Designing a minibinder against a ferredoxin subunit

The target is the ferredoxin subunit of a non-heme iron oxygenase from Alphaproteobacteria: MWVKVLDSSELADGEMAGAQVGELAFALFRVDGAVFATSNICTHQYALMTDGYFDGALIECPLHQALFDVKTGAVIEGPTDKALTCFPAEEREDGIYVRLD

The starting binder has 76 residues: RRLSRRERREFYRHLREFRRQVRDLYEEFYERNGGNEPISPDDMTPEQREEFRRVHREIRRIKREFRRIRRRYFGR

Predicted structure:
Amino acid sequence: MWVKVLDSSELADGEMAGAQVGELAFALFRVDGAVFATSNICTHQYALMTDGYFDGALIECPLHQALFDVKTGAVIEGPTDKALTCFPAEEREDGIYVRLD
Amino acid sequence: RRLSRRERREFYRHLREFRRQVRDLYEEFYERNGGNEPISPDDMTPEQREEFRRVHREIRRIKREFRRIRRRYFGR
């Protein structure tokens, strides 16, 4: 099931934005024109990833600086060893969509 | 984007301050509501969720200021 999470104008290249659908919190990233989506909840402790620092490729959790690749969710640097959950994301004429399930 | 050595030093000072401000607000929230133990989203009471929303409004203000600063150095 695909749901719209952002307008395209809400996500500039090299930037990130948070989105909420029901109880699910998403972090959206644009890298070289392509969109990527992860959970917005850090896997170490509850903190929103979009409150951290995004350098254009890696997202840093604001609490203990766990560092993740935004395309794959892979842990680059601890303290956690759990990857961020990634969701298929696609940009359409009327916005950015994420696939749930 | 390529920064001069001076620009890089200035930007990283702002980044350190941004990191500190946001971390301090998260840590203060946890100290009031569970000490240094992590609070799972599933474990928050409605009152704690509301408190977090108030804290997050302040975090959003800090993020807006940092975005303005970052734009000075990177145009985004």

The site on the target is mostly loop, taking in His44 to Phe54 and Pro62 to His64, with a short helix at Thr50 and Asp51 and strand residues such as Glu15 and Glu60 nearby. The binder meets it with two helices and their connecting loop. All structures and binding effects here, however plausible, are computed rather than measured. Each trial makes replacements in the binder and is compared with the working design, the best so far.

Trial 1 is p.Phe18Tyr/p.Tyr26Phe, both in the first helix. Phe18 rests on target Gly52, while Tyr26 lies against target Ala47, Asp51 and Pro62 and hydrogen-bonds to Asp51 and the Leu48 backbone. Would this variant bind more weakly or more strongly? Far more weakly, by prediction, and no reliable pose emerges. Phenylalanine lacks the hydroxyl for those bonds, a likely cost, though Tyr18 may share the blame.

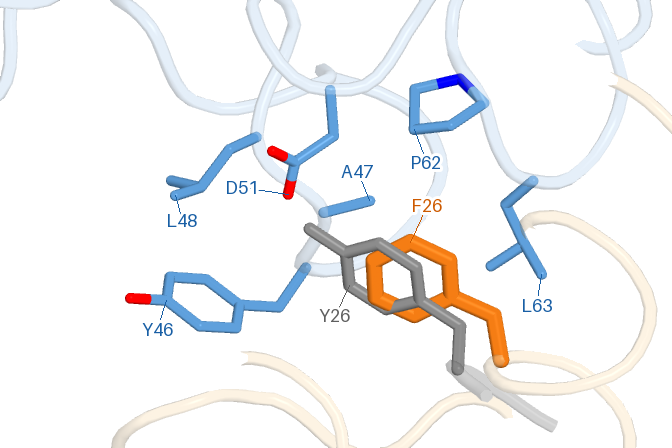
The p.Tyr26Phe replacement near target Leu48, Asp51 and Pro62, with the old side chain gray, the new one orange and target residues blue. Dashes in these pictures mark polar contacts in a single prediction; some don't hold up in repeat predictions, and the text doesn't count them.

Trial 2 is p.Arg76Met, at the binder's tail, where arginine grazes target Asp13, Gly14 and Glu15. What affinity change is expected? None to speak of. Methionine still brushes Asp13 and Glu15, and binder Arg67 gains a salt bridge to Glu15. The tail seems too peripheral to matter much, and the starting design stays.

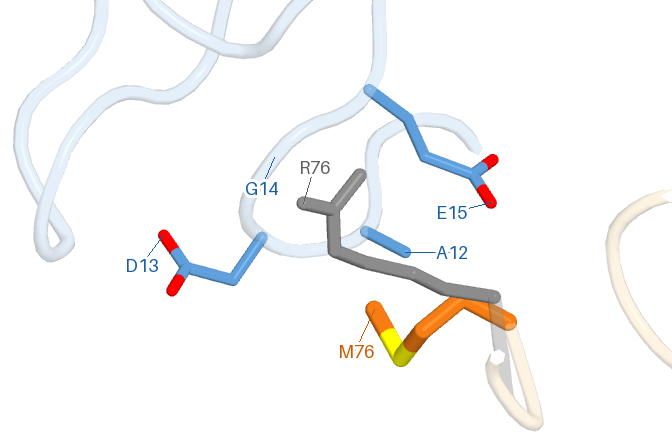
The p.Arg76Met replacement beside target Asp13, Gly14 and Glu15.

Trial 3 is p.Arg19Lys/p.Phe66Leu. Arg19, in the first helix, forms a salt bridge with target Glu60; Phe66, in the second, leans on target Tyr53. Is the pair affinity-enhancing, affinity-reducing or neutral? Affinity-reducing, as modelled. Lys19 keeps the bridge and touches Tyr53, as does Leu66, so the contacts offer no clear explanation.

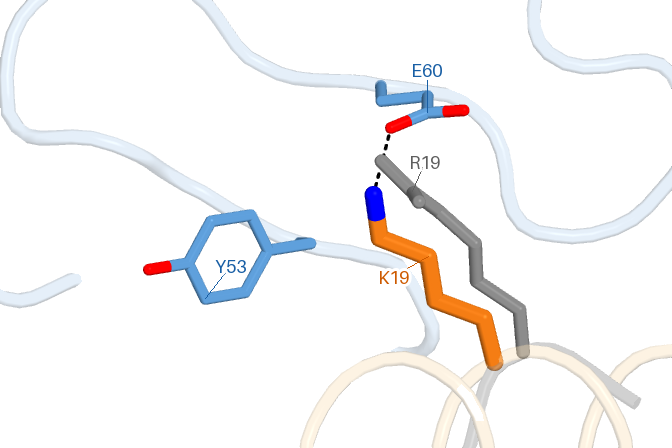
The p.Arg19Lys replacement with target Tyr53 and Glu60.

Trial 4 is p.Ile59Val/p.Phe66Tyr, in the second helix, where Ile59 meets target Asp51 and Phe66 meets target Tyr53. What does this do to predicted affinity? It lowers it sharply. Val59 still reaches Asp51, but Tyr66 hardly touches Tyr53, and binder His56 and Lys63 stop packing against Asp51. The helix probably sits less snugly, which new backbone hydrogen bonds from the binder's loop to target Gln45 do not offset.

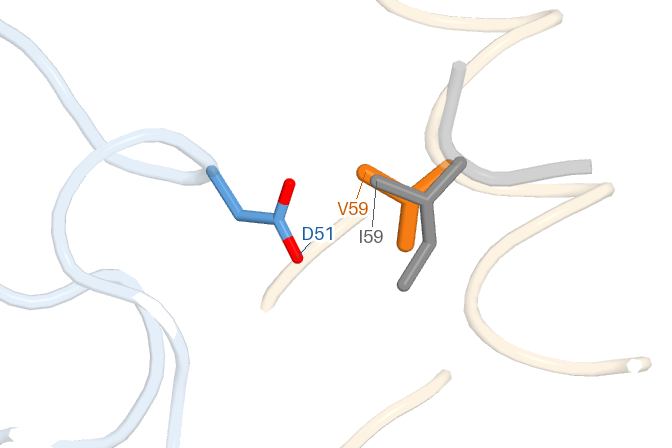
The p.Ile59Val replacement next to target Asp51.

Trial 5 is p.Tyr26Glu/p.Lys63Glu. Tyr26 hydrogen-bonds to target Asp51 and Leu48; Lys63, in the second helix, forms a salt bridge with Asp51 and bonds to the target's Thr50 backbone. Is binding gained or reduced? Greatly reduced, the prediction says, with no dependable pose. Both replacements would bring negative charge toward an aspartate, so repulsion is a reasonable inference.

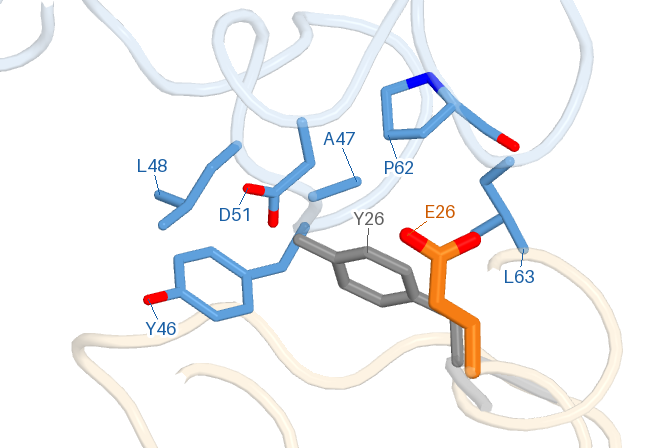
The p.Tyr26Glu replacement, laid onto the earlier design's pose, near target Leu48, Asp51 and Pro62.

Trial 6 is p.Lys63Arg alone, again changing the lysine that engages target Thr50 and Asp51. Weaker or stronger? The prediction is weaker. Arginine lies against Asp51 but loses the salt bridge and bonds to the target's Gly52 backbone instead of Thr50; binder His56 also loses its packing on Asp51. Positive charge alone appears insufficient: lysine's compact tip probably fits where the broad guanidinium group cannot.

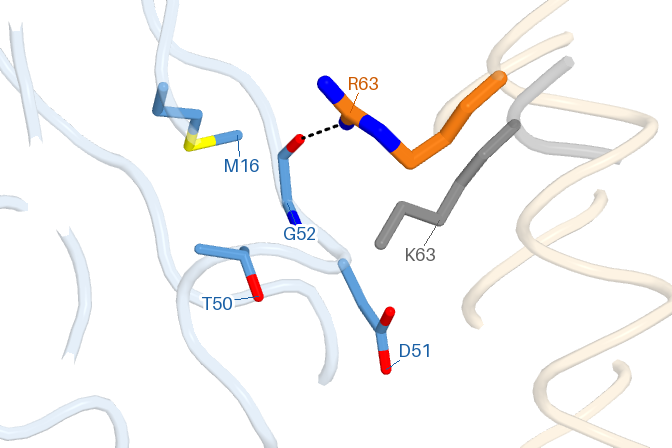
The p.Lys63Arg replacement among target Thr50, Asp51 and Gly52.

Trial 7 is p.Phe18Lys/p.Pro41Ile. Phe18 covers target Gly52, and Pro41, in the binder's loop, sits against target Tyr46. How is affinity expected to move? Downward. Lys18 hydrogen-bonds to the backbone of target Asp51 and Gly52, and Ile41 retains Tyr46, but binder Phe66 loses target Tyr53. The new bonds may not repay the loss of a nonpolar ring or of proline's rigidity.

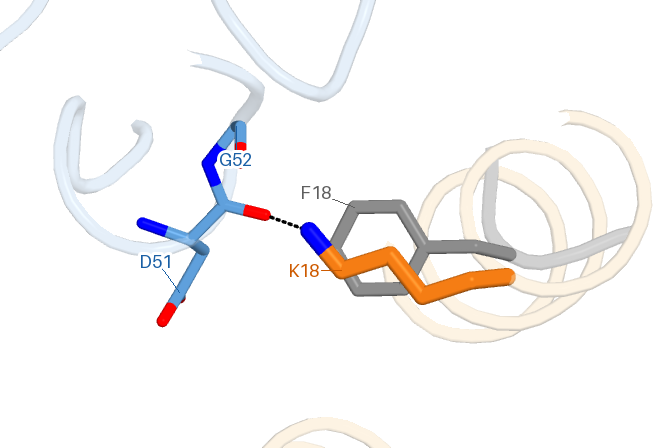
The p.Phe18Lys replacement beside target Asp51 and Gly52.

Trial 8 is p.Arg23Lys/p.Ile39His. Arg23, in the first helix, skims target Pro62, Leu63 and Gln65, while Ile39, in the loop, skims target Tyr46. Enhancing, reducing or neutral? Affinity-enhancing, by prediction, and this becomes the working design. Lys23 hydrogen-bonds to the target's Leu63 backbone, while His39 only brushes target Ile41 and Tyr46. Binder Val22 now meets target Pro62, Glu37 takes over target Gln45 from Pro38, and Pro38 makes a backbone-to-backbone hydrogen bond with Tyr46. Helix and loop both seem better seated, but neither replacement can claim the credit alone.

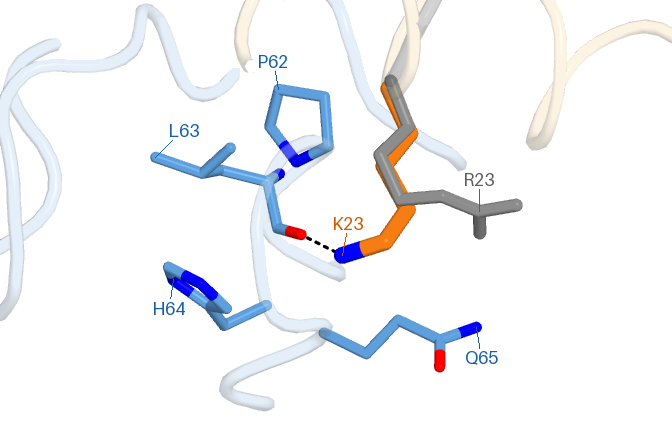
The p.Arg23Lys replacement near target Pro62, Leu63 and Gln65.

Trial 9 is p.Glu27Leu/p.Met44Ile. Glu27, in the first helix, just reaches target Leu63, and Met44, in the loop, lies on target Tyr46. What happens to computed affinity? It stays about level, so neither replacement is kept. Leu27 settles against Leu63 and Ile44 holds Tyr46, but binder Val22 loses target Pro62. Perhaps one nonpolar contact is simply traded for another.

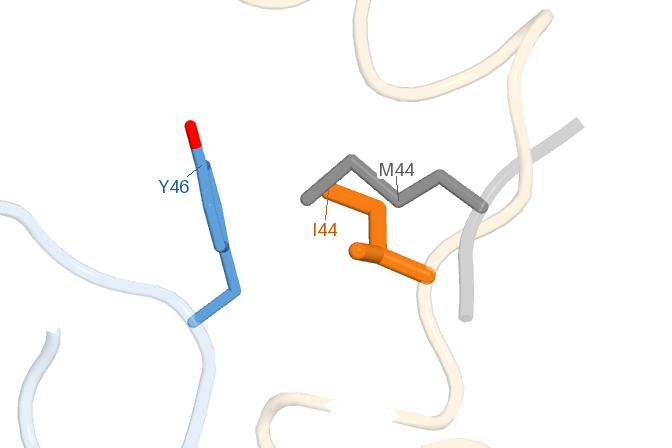
The p.Met44Ile replacement at target Tyr46, with the old binder laid onto the new pose.

Trial 10 is p.Phe18Arg. In the working design, this ring only lightly touches target Asp51 and Gly52. Is binding gained or reduced? Heavily reduced in the model. Arg18 merely grazes target Tyr53, while binder Val22 and Phe66 lose target Pro62 and Tyr53, respectively. Phe18 may support the packing around it, which would fit the predicted losses in the tyrosine and lysine variants too.

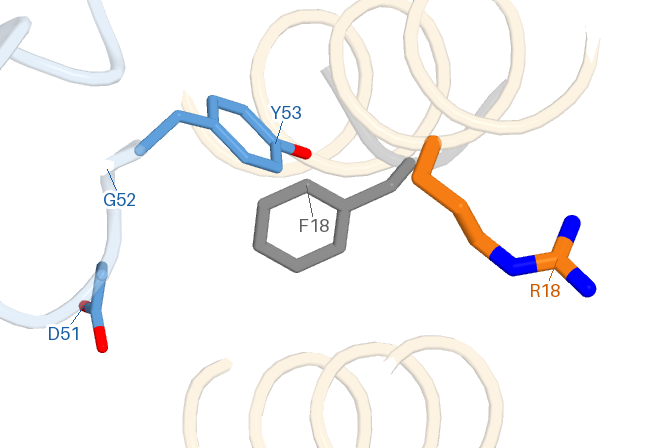
The p.Phe18Arg replacement near target Asp51, Gly52 and Tyr53.

Trial 11 is p.Pro38Val/p.Ile59His. Pro38 bonds through its backbone to target Tyr46, and Ile59 presses against target Asp51. Would binding be weaker or stronger? Much weaker, according to the prediction, which finds no trustworthy pose. A polar ring at 59 may crowd the space around Asp51, although the valine's share is unknown.

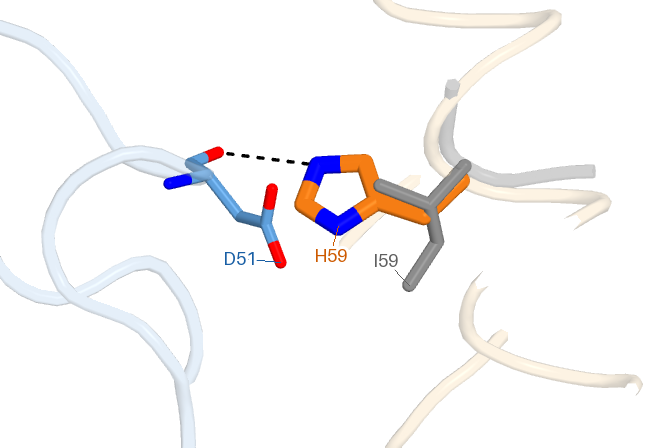
The p.Ile59His replacement next to target Asp51.

Trial 12 is p.Arg19His/p.Glu27Met. Arg19 pairs with target Glu60, and Glu27 is at the edge of target Leu63. What is the expected affinity change? A large decrease. His19 offers Glu60 a hydrogen bond in place of the salt bridge, and Met27 finds no stable contact. Binder Lys23 and Tyr26 gain packing against Leu63 as Val22 leaves target Pro62. Short, mostly uncharged histidine is probably a poor substitute for arginine here.

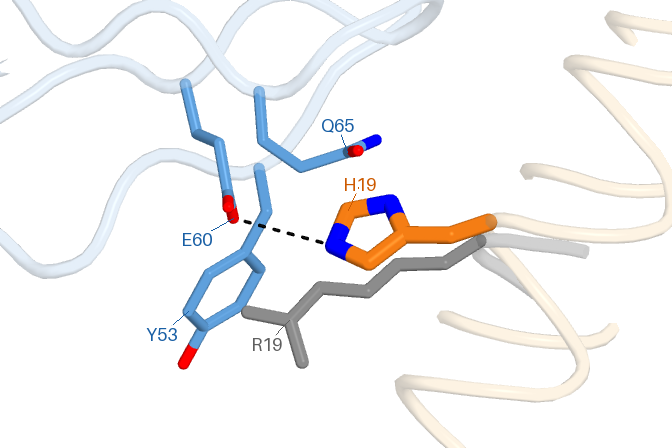
The p.Arg19His replacement with target Tyr53, Glu60 and Gln65.

Trial 13 is p.His39Phe, at a loop position with only glancing contact to target Ile41 and Tyr46. How should it be classified? Neutral, as computed, and it is not kept. Phe39 scarcely reaches Tyr46. Binder Phe18 regains target Gly52, while Glu37 loses target Gln45 and Pro38 loses its bond to Tyr46. These shifts may cancel out.

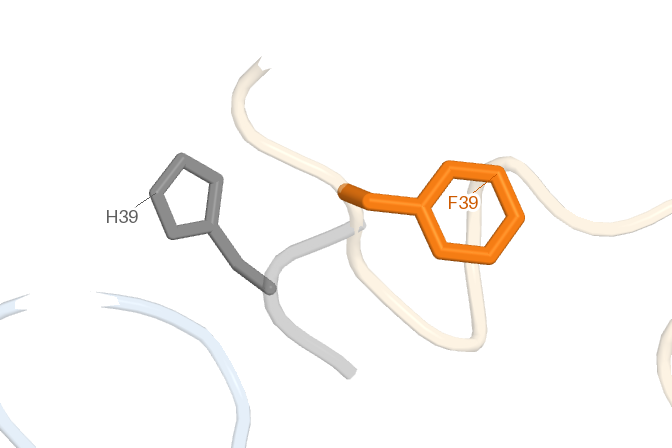
The p.His39Phe replacement, with the old binder laid onto the new pose and no target residue near enough to draw.

Trial 14 is p.His56Phe/p.Arg70Asn, in the second helix. His56 touches target Leu48 and hydrogen-bonds to Asp51; Arg70 forms a salt bridge with target Glu15. What does the pair do to affinity? It lowers it steeply, the model predicts. Phe56 keeps Leu48 but cannot make the hydrogen bond, and Asn70 only brushes target Tyr53. Giving up partners for both acidic residues at once is the likely cause.

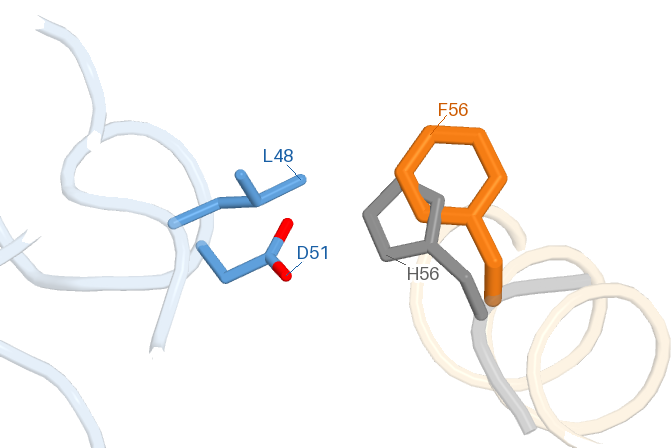
The p.His56Phe replacement beside target Leu48 and Asp51.

Trial 15 is p.Lys23Arg/p.Phe52Ile. Lys23 bonds to the target's Leu63 backbone, and Phe52, in the second helix, covers target Tyr46 and Leu48. Is predicted binding gained or reduced? Neither, and the working design stands. Arg23 loses the bond and Ile52 retains only Tyr46, while binder His56 gives up its bond to target Asp51 and packs against Tyr46. That packing may compensate; in this setting, neither hydrogen bond looks indispensable.

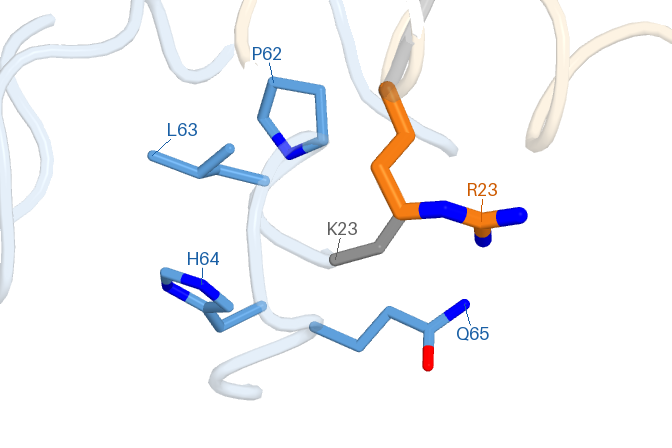
The p.Lys23Arg replacement near target Pro62, Leu63 and Gln65.

Trial 16 is p.Asn33Gln/p.Glu37Ile. Asn33, in the first helix, has no lasting target contact, and Glu37, in the loop, lies against target Gln45. Weaker or stronger? Stronger, by prediction, and both replacements enter the working design. Gln33 remains clear of the target, while Ile37 touches Gln45 and target Leu63. A nonpolar side chain plausibly suits that leucine better than a carboxylate does, though Ile37 is not tested alone.

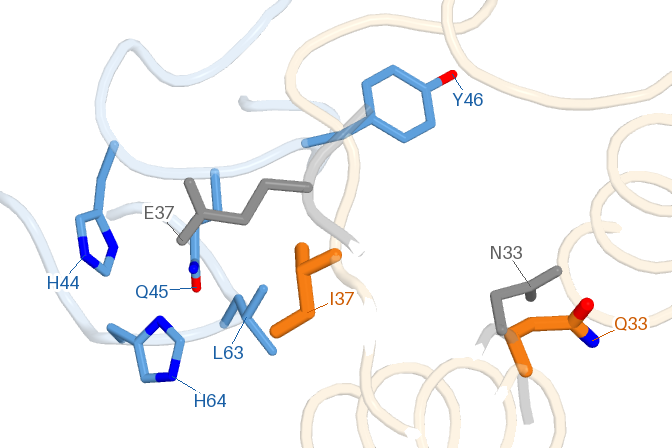
The p.Glu37Ile and p.Asn33Gln replacements, with target Gln45, Tyr46 and Leu63.

Trial 17 is p.Arg19Leu/p.Tyr26Ile. Arg19 holds target Glu60, and Tyr26 spans target Ala47, Leu48, Asp51 and Pro62. What change in affinity is expected? A major decrease. Leu19 nestles against target Gly52, Tyr53 and Pro62, and Ile26 and binder Lys23 against target Leu63. The salt bridge and the tyrosine's hydrogen bonds are gone, and nonpolar packing apparently cannot make up for them.

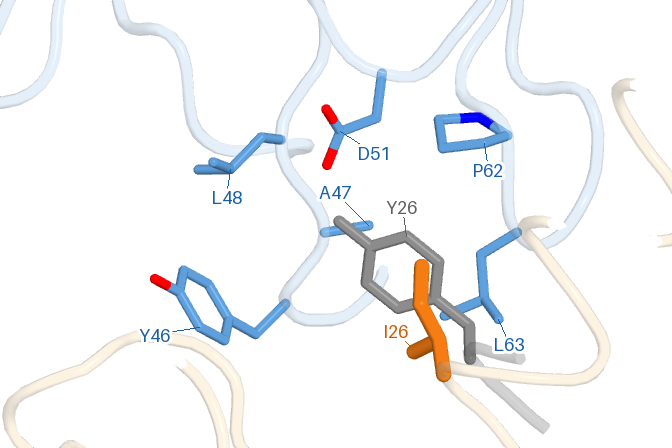
The p.Tyr26Ile replacement near target Asp51, Pro62 and Leu63.

Trial 18 is p.Pro38Ile, at the loop residue whose backbone bonds to that of target Tyr46. Enhancing, reducing or neutral? Affinity-enhancing, as modelled, and it is kept. Ile38 preserves the backbone bond and adds packing against Tyr46, while binder Tyr30 gains contact with target Gln45. The branched nonpolar side chain probably covers the tyrosine better than proline can.

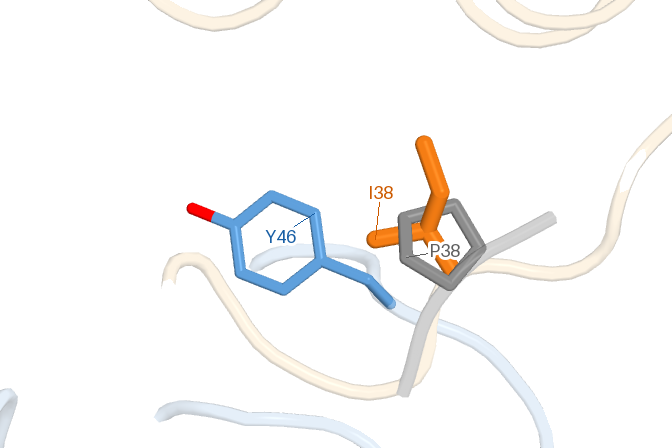
The p.Pro38Ile replacement against target Tyr46.

The overall best design carries p.Arg23Lys/p.Asn33Gln/p.Glu37Ile/p.Pro38Ile/p.Ile39His and is predicted to bind far better than the start, with a confidently modelled interface: RRLSRRERREFYRHLREFRRQVKDLYEEFYERQGGNIIHSPDDMTPEQREEFRRVHREIRRIKREFRRIRRRYFGR

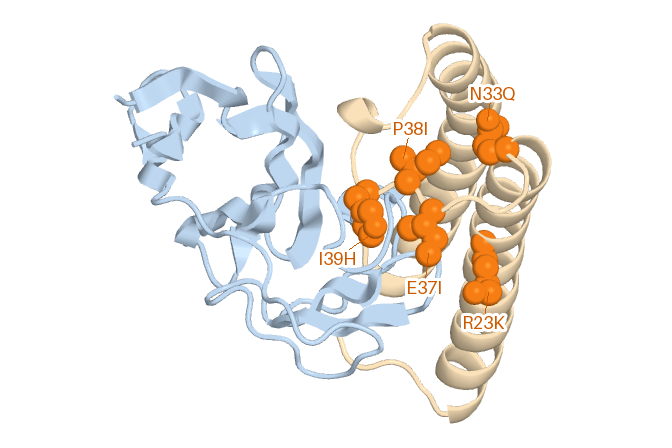
The final complex, with the target pale blue, the binder pale orange and side chains that differ from the start as orange spheres.

What does this target want from a binder? The predictions favor surrounding target Asp51 with a tyrosine at binder position 26, a histidine at 56, an isoleucine at 59 and a lysine, rather than arginine, at 63. They favor arginine at 19 for target Glu60, and positive charge near target Glu15, supplied in the final model by Arg67. Of these positions, only 63 is varied alone.

They also favor nonpolar cover. Binder Ile38, Pro41, Met44 and Phe52 shelter target Tyr46, with Ile38 the most directly supported gain. Binder Tyr30 and Ile37 meet target Gln45, while Phe11, Leu15 and Phe66 gather around target Tyr53. Positions 39 and 76 look more tolerant, and binder Asp42 still sits near the like charge of target Glu23, an untested feature.

The predictions argue against putting acidic side chains near target Asp51, trading the polar anchors at binder positions 19 and 26 for nonpolar bulk, or placing a charge at 18, where phenylalanine seems to matter despite its light contact with the target.